# Designing a minibinder against a Pseudomonas putida chorismate pyruvate-lyase

The target was a probable chorismate pyruvate-lyase from Pseudomonas putida, or possibly one domain of it.

Target sequence: MSYESPQAAAVAWLPYSQLATDIDQPTLDWLFDEGSLTRRLTRLSIDHFSVTPLFEGWQPLRDDECQALGIAAGAEGWVREVYLRGHGQPWVFARSVASRSALERGGLDLETLGSRSLGELLFCDQAFIRHPLEVCTYPQAWLPSEAAHAALWGRRSRFERNGLDLLVAEVFLPALWQAAKEENR

The site spanned a face of β-strands, carrying W58, W78, R80 and S96, and neighbouring helices, carrying T38, L103, L122 and F123.

The binder was a 71-residue, three-helix protein that initially had no reliable modelled position on the target.

Starting sequence: MRKRSSREEREEEELFERFLERLEEAFEEFSDSEEAREQFRRLERQLRRFYKDGFSLEEIIAVALIFLAQF

Backbone model:
Amino acid sequence: MSYESPQAAAVAWLPYSQLATDIDQPTLDWLFDEGSLTRRLTRLSIDHFSVTPLFEGWQPLRDDECQALGIAAGAEGWVREVYLRGHGQPWVFARSVASRSALERGGLDLETLGSRSLGELLFCDQAFIRHPLEVCTYPQAWLPSEAAHAALWGRRSRFERNGLDLLVAEVFLPALWQAAKEENR
Amino acid sequence: MRKRSSREEREEEELFERFLERLEEAFEEFSDSEEAREQFRRLERQLRRFYKDGFSLEEIIAVALIFLAQF
């Protein structure tokens, strides 16, 4: 088991209704787009989209993640961090987490796993319940050192199905905003 | 992670292999793009590494679900 020191910072994750009114519409359109980010980036990059894994492993989750998932502070979870790239440039830093306790609550009955049961869980058309998107100014200390910038927008979605609880956070990096601006003009 | 008897280990291995087969079928039905195939190969290698390292099936399935949620 491999741990990295948790990055701790205070942050306010806010839904749309609590945001300041001075954010421009193109930014809001990206932050609150409930469609597939991967499809959008693939389209923006004209099929030159790729994913670079940065970290995968068990860690103590951050305080804000534990609060969002409704679990005890310091709870352990599975963490995956990646860059989503367009034309080889990092456009998005993504961090996805699920707690160990939520995995147990997810209702995966391994003793009844036959091929049909697993297929129904993973590949039926029943979607996760998606909670409203929240956004923040993502703490620079939470970013990989090579992506660290002040004042980057982050967004977060909580996905729930049968007690299984995932948090997916995406941080929009400067190269993404440049690419999005060029597409619009 | 819980310790398993030898019978439980064989049953778990069978479940793990069936899970990988279903996952591969889903990737093939979802997309025939080269990017999707490459992502499946990376995911499969990681899941097999975790299985060899003694991770539970629950942990392995969670990794796969997190991976899929990012696509």

All structures and binding effects here were computed rather than measured, and may be mistaken. Each design was compared with the parent sequence, the best one up to that point.

## 1. F19→M

F19, in binder helix 1, had no established contacts. F19→M was predicted to have essentially no effect on binding. The flexible methionine left the binder's placement just as uncertain and was not kept.

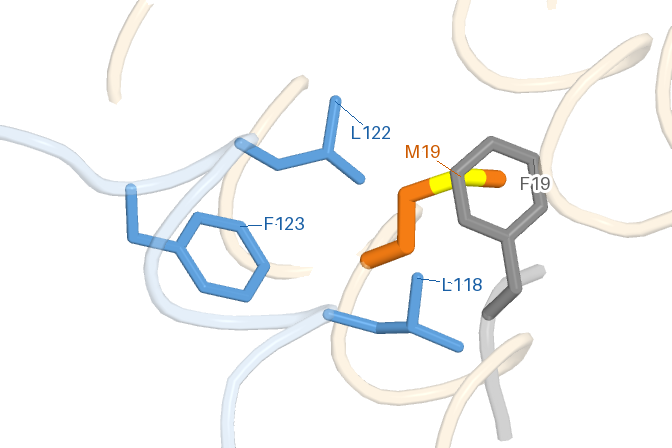
F19→M near target L118, L122 and F123, with the old side chain gray, the new one orange and target residues blue. Each close-up shows one of several predicted models, with close polar atoms joined by dashes; the description keeps to bonds found in a majority of the models.

## 2. F50→Y

F50, in binder helix 2, likewise had no known partner. Under F50→Y, predicted affinity went up, and this became the parent sequence. The binder now took a defined position, with the tyrosine packing against target W78 and hydrogen-bonding to it. The added hydroxyl probably helped fix the orientation.

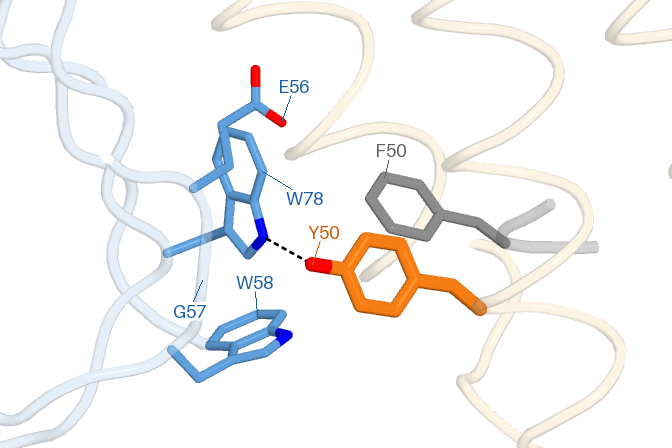
F50→Y with target E56, G57, W58 and W78.

## 3. L68→F

L68, in binder helix 3, rested against target L122 and F123. With L68→F in place, the binder appeared to underperform the parent sequence in the model, so leucine stayed. The complex lost its defined arrangement, perhaps because a rigid ring was too bulky for this hydrophobic patch.

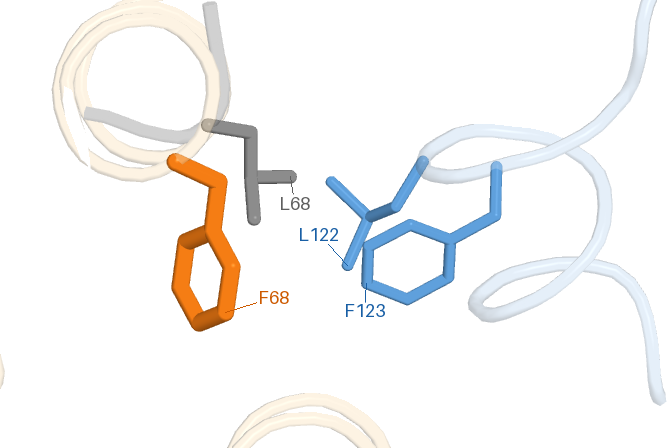
L68→F with target L122 and F123.

## 4. R42→E and F55→N

R42, in binder helix 2, touched target P53 and formed a salt bridge with E56, while lying near the like-charged R80. Binder loop residue F55 lay against target W58. Together, R42→E and F55→N weakened predicted binding and were dropped. No reliable placement remained. Repulsion from E56 or loss of aromatic packing could have been responsible.

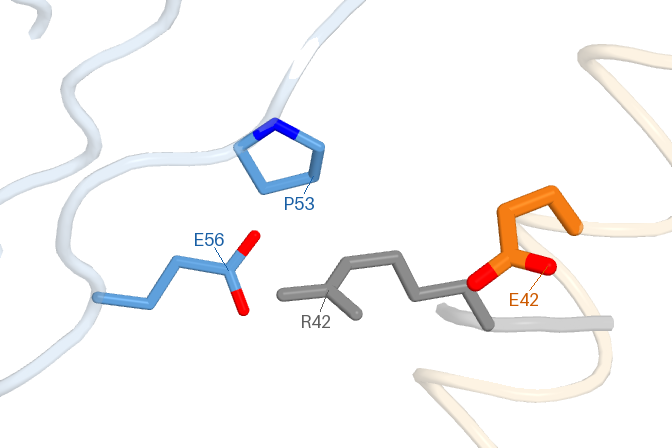
R42→E with target P53 and E56.

## 5. F55→W and A62→I

Binder F55 contacted target W58, while A62, in helix 3, only grazed target A98 and L164. Under F55→W and A62→I, predicted affinity rose sharply, and both entered the parent sequence.

W55 reached target W58 and W78, and I62 packed against target W58, R100 and L103. The larger side chains probably filled space around the tryptophans, though their separate contributions were unknown. Binder R42 lost its contacts, suggesting that its salt bridge was dispensable.

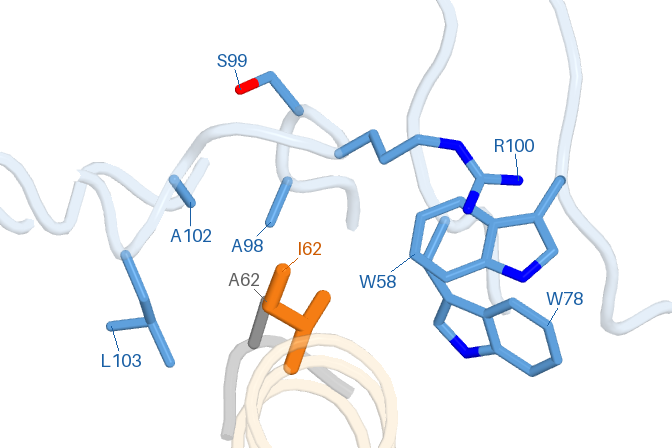
A62→I with target W58, W78, A98, R100 and L103.

## 6. L57→F

L57, in binder helix 3, touched target L110. With L57→F in place, the binder was predicted to match the parent sequence, which was retained. Phenylalanine met the same leucine, and binder Q70 gained a backbone hydrogen bond with target T38. The extra bulk apparently offered little.

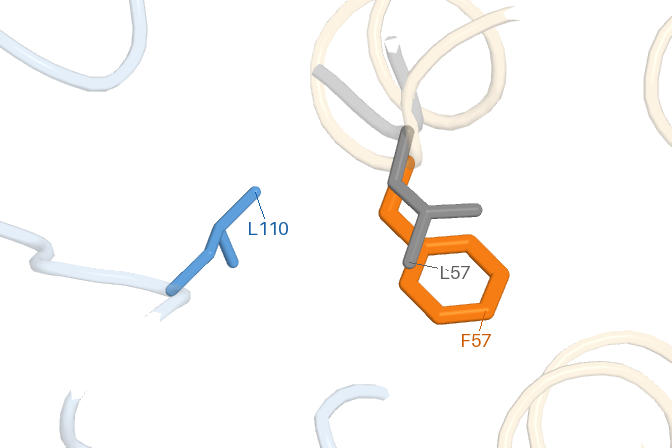
L57→F with target L110.

## 7. E35→L and E59→L

E35, in binder helix 2, touched target S50. E59, in helix 3, lay against target W58 and formed a salt bridge with R100. E35→L with E59→L greatly weakened predicted binding, and the pair was discarded. The binder could no longer be placed reliably. Losing the salt bridge was a plausible cause, but this design could not separate the substitutions.

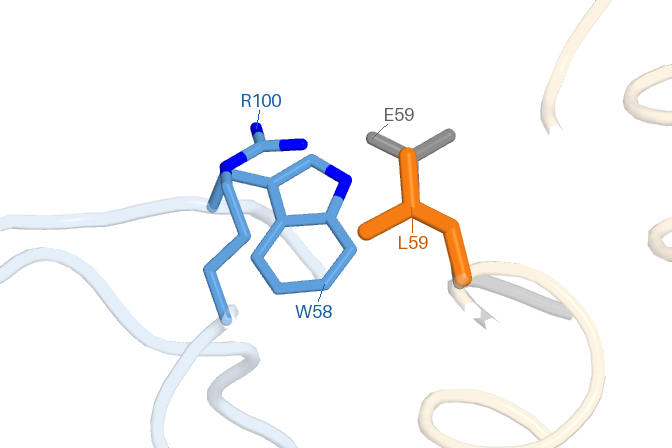
E59→L with target W58 and R100, the two designs superimposed.

## 8. I66→W

I66, in binder helix 3, nestled among target W78, R80, S96, V97, A98 and L166. Under I66→W, predicted affinity fell steeply, so isoleucine stayed. No well-defined complex emerged, probably because the indole could not fit this closely surrounded spot.

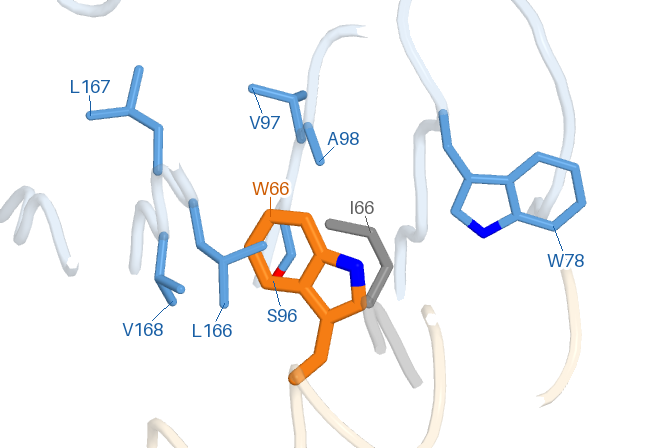
I66→W with target W78, S96, V97, A98, L166 and V168.

## 9. I66→L

The same binder isoleucine, seated on the target's strands, was exchanged for its isomer. With I66→L in place, the binder fell far short of the parent sequence in the prediction and was set aside.

Leucine kept most of the contacts but lost target R80, while binder F71 gained a backbone hydrogen bond with target S36. Since leucine and isoleucine are the same size, this spot appeared to select for shape, favoring isoleucine's β-branch.

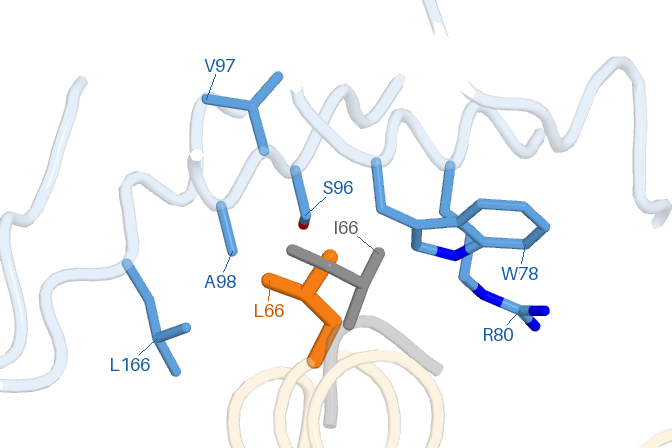
I66→L with target W78, R80, S96, V97, A98 and L166.

## 10. E58→D

E58, in binder helix 3, leaned on target L103. E58→D left predicted binding about the same and was not adopted. The shorter acid still reached L103, suggesting that length mattered little here. Binder R22 also gained a hydrogen bond to the backbone of target L113, without evident benefit.

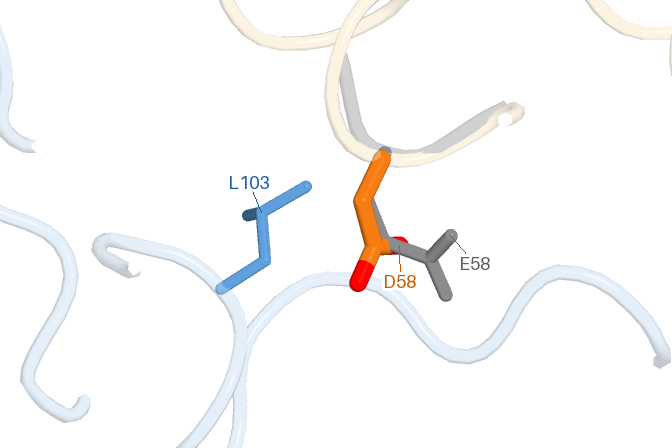
E58→D with target L103.

## 11. Q46→M

Q46, in binder helix 2, hydrogen-bonded to target E56. Under Q46→M, predicted affinity dropped markedly, so glutamine was retained.

Methionine, which cannot donate that bond, only brushed target E56 and W78. Binder Y50 lost its packing on W78, and I62 its packing on target W58, although Q70 gained a backbone hydrogen bond with target T38. The glutamine probably held the neighbouring hydrophobic contacts in register.

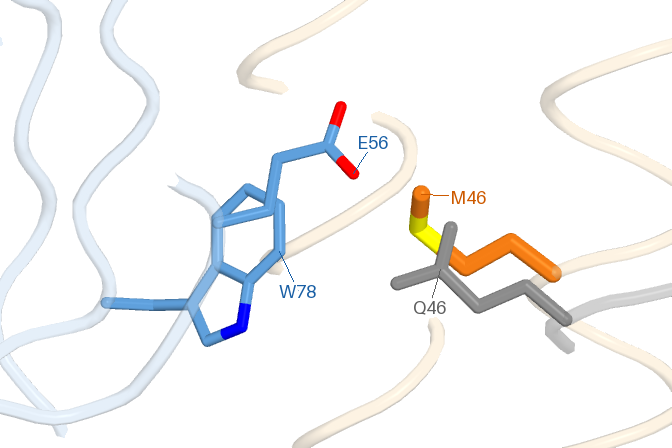
Q46→M with target E56 and W78.

## 12. E35→L

Binder E35, which touched target S50, was now substituted alone. With E35→L in place, the binder was predicted to outbind the parent sequence and replaced it.

Leucine packed against target F49, a natural partner for a nonpolar side chain, and binder F30 gained contacts with target S36, T38 and R39. The result pointed to E59→L as the likely source of the loss in design 7.

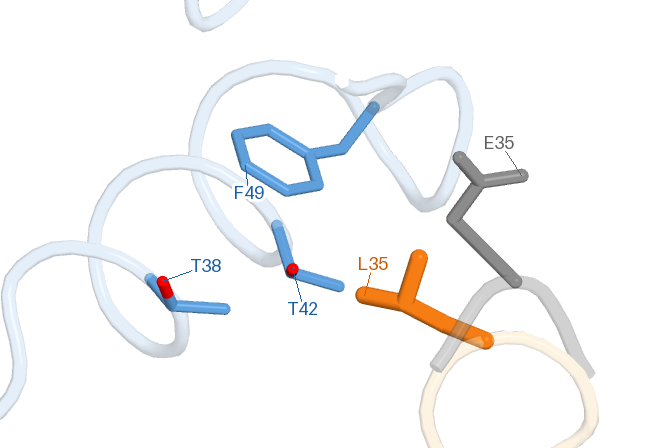
E35→L with target T38, T42 and F49, the two designs superimposed.

## 13. W55→I

Binder loop residue W55 lay against target W58 and W78. W55→I severely weakened predicted binding and was rejected. The binder had no settled position, suggesting that hydrophobicity alone was insufficient and a broad aromatic surface was needed.

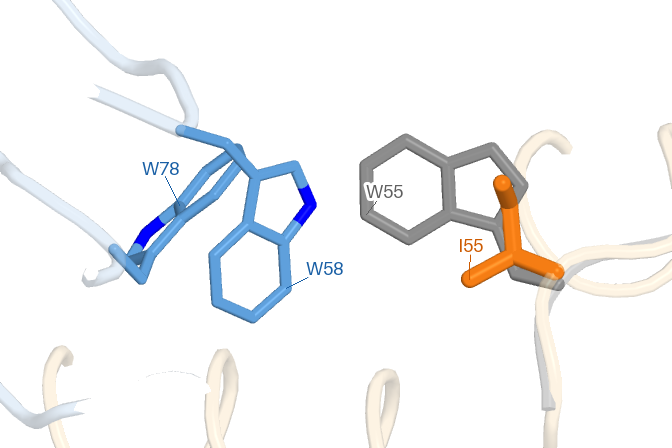
W55→I with target W58 and W78, the two designs superimposed.

## 14. R18→E

R18, in binder helix 1, had no consistent target contact. Under R18→E, predicted affinity held steady, and the parent sequence was unchanged.

Glutamate touched target S117 and hydrogen-bonded to it and to the L118 backbone. Binder F19, R22 and L23 also met target L122, G119 and F123, respectively. The contacts did not explain why no gain followed.

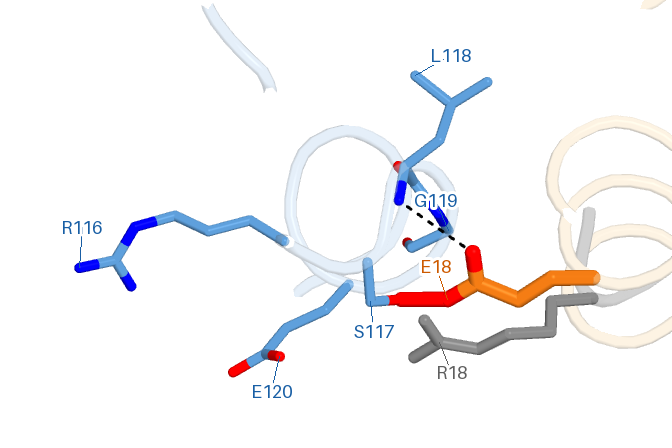
R18→E with target R116, S117, L118, G119 and E120.

## 15. F19→W

Binder F19 made no lasting contact with the target. With F19→W in place, the binder was predicted to underperform the parent sequence by a wide margin, so phenylalanine stayed.

Tryptophan only skimmed target L110, L113 and G114. Binder R22 gained a contact with target S115 and Q70 one with T38, but F30 lost its packing on target S36 and T38 and its backbone hydrogen bond with R39. The larger ring may have shifted helix 1.

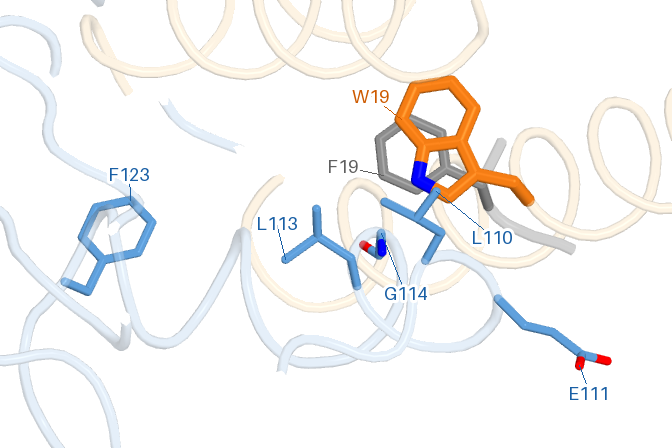
F19→W with target L110, E111, L113, G114 and F123.

## 16. F19→W and L35→F

In the parent sequence, F19 had no steady partner and L35 touched target F49. Combining F19→W with L35→F weakened predicted binding, and neither was kept.

W19 packed against target L118, and F35 against target F49 and V51, but binder F30 lost the same contacts as before. The decline was smaller than with F19→W alone, so F35 may have partly compensated, though it was never tried by itself.

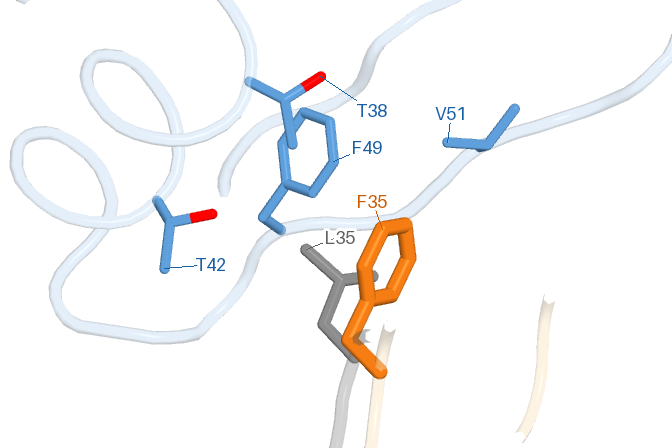
L35→F with target T38, T42, F49 and V51.

## The final design and the target's preferences

Design 12, carrying E35→L, F50→Y, F55→W and A62→I, was the best overall. It was predicted to bind far better than the starting sequence, with a confidently modelled interface.

Final sequence: MRKRSSREEREEEELFERFLERLEEAFEEFSDSELAREQFRRLERQLRRYYKDGWSLEEIIIVALIFLAQF

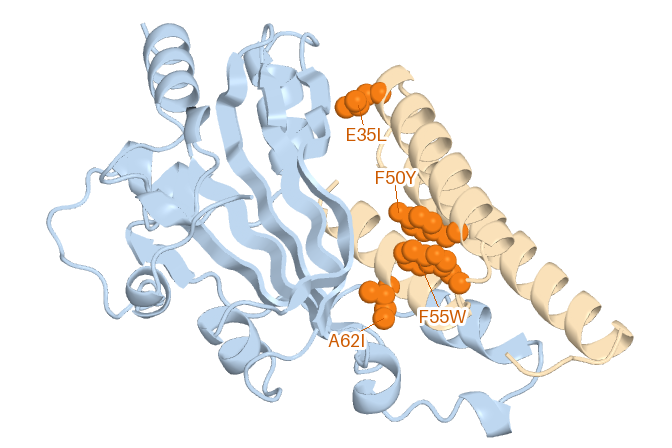
The final complex, with the target pale blue, the binder pale orange and side chains differing from the start as orange spheres.

The predictions favored a hydrophobic core around target W58 and W78, built from binder Y50, W55 and I62, with isoleucine specifically at 66 against the strands. Toward the edge, they favored leucine at binder position 35 beside target F49, and keeping binder F30 against target S36, T38 and R39.

Polar partners appeared to matter too: binder Q46 for target E56, and probably binder E59 for target R100. Binder Q70 hydrogen-bonded to target R80 and S96 in the final model but was never varied.

The substitutions tried at binder positions 18, 57 and 58 made little predicted difference. The predictions argued against bulkier rings at 19, 66 and 68, an aliphatic replacement at 55, and nonpolar replacements at 46 and probably 59.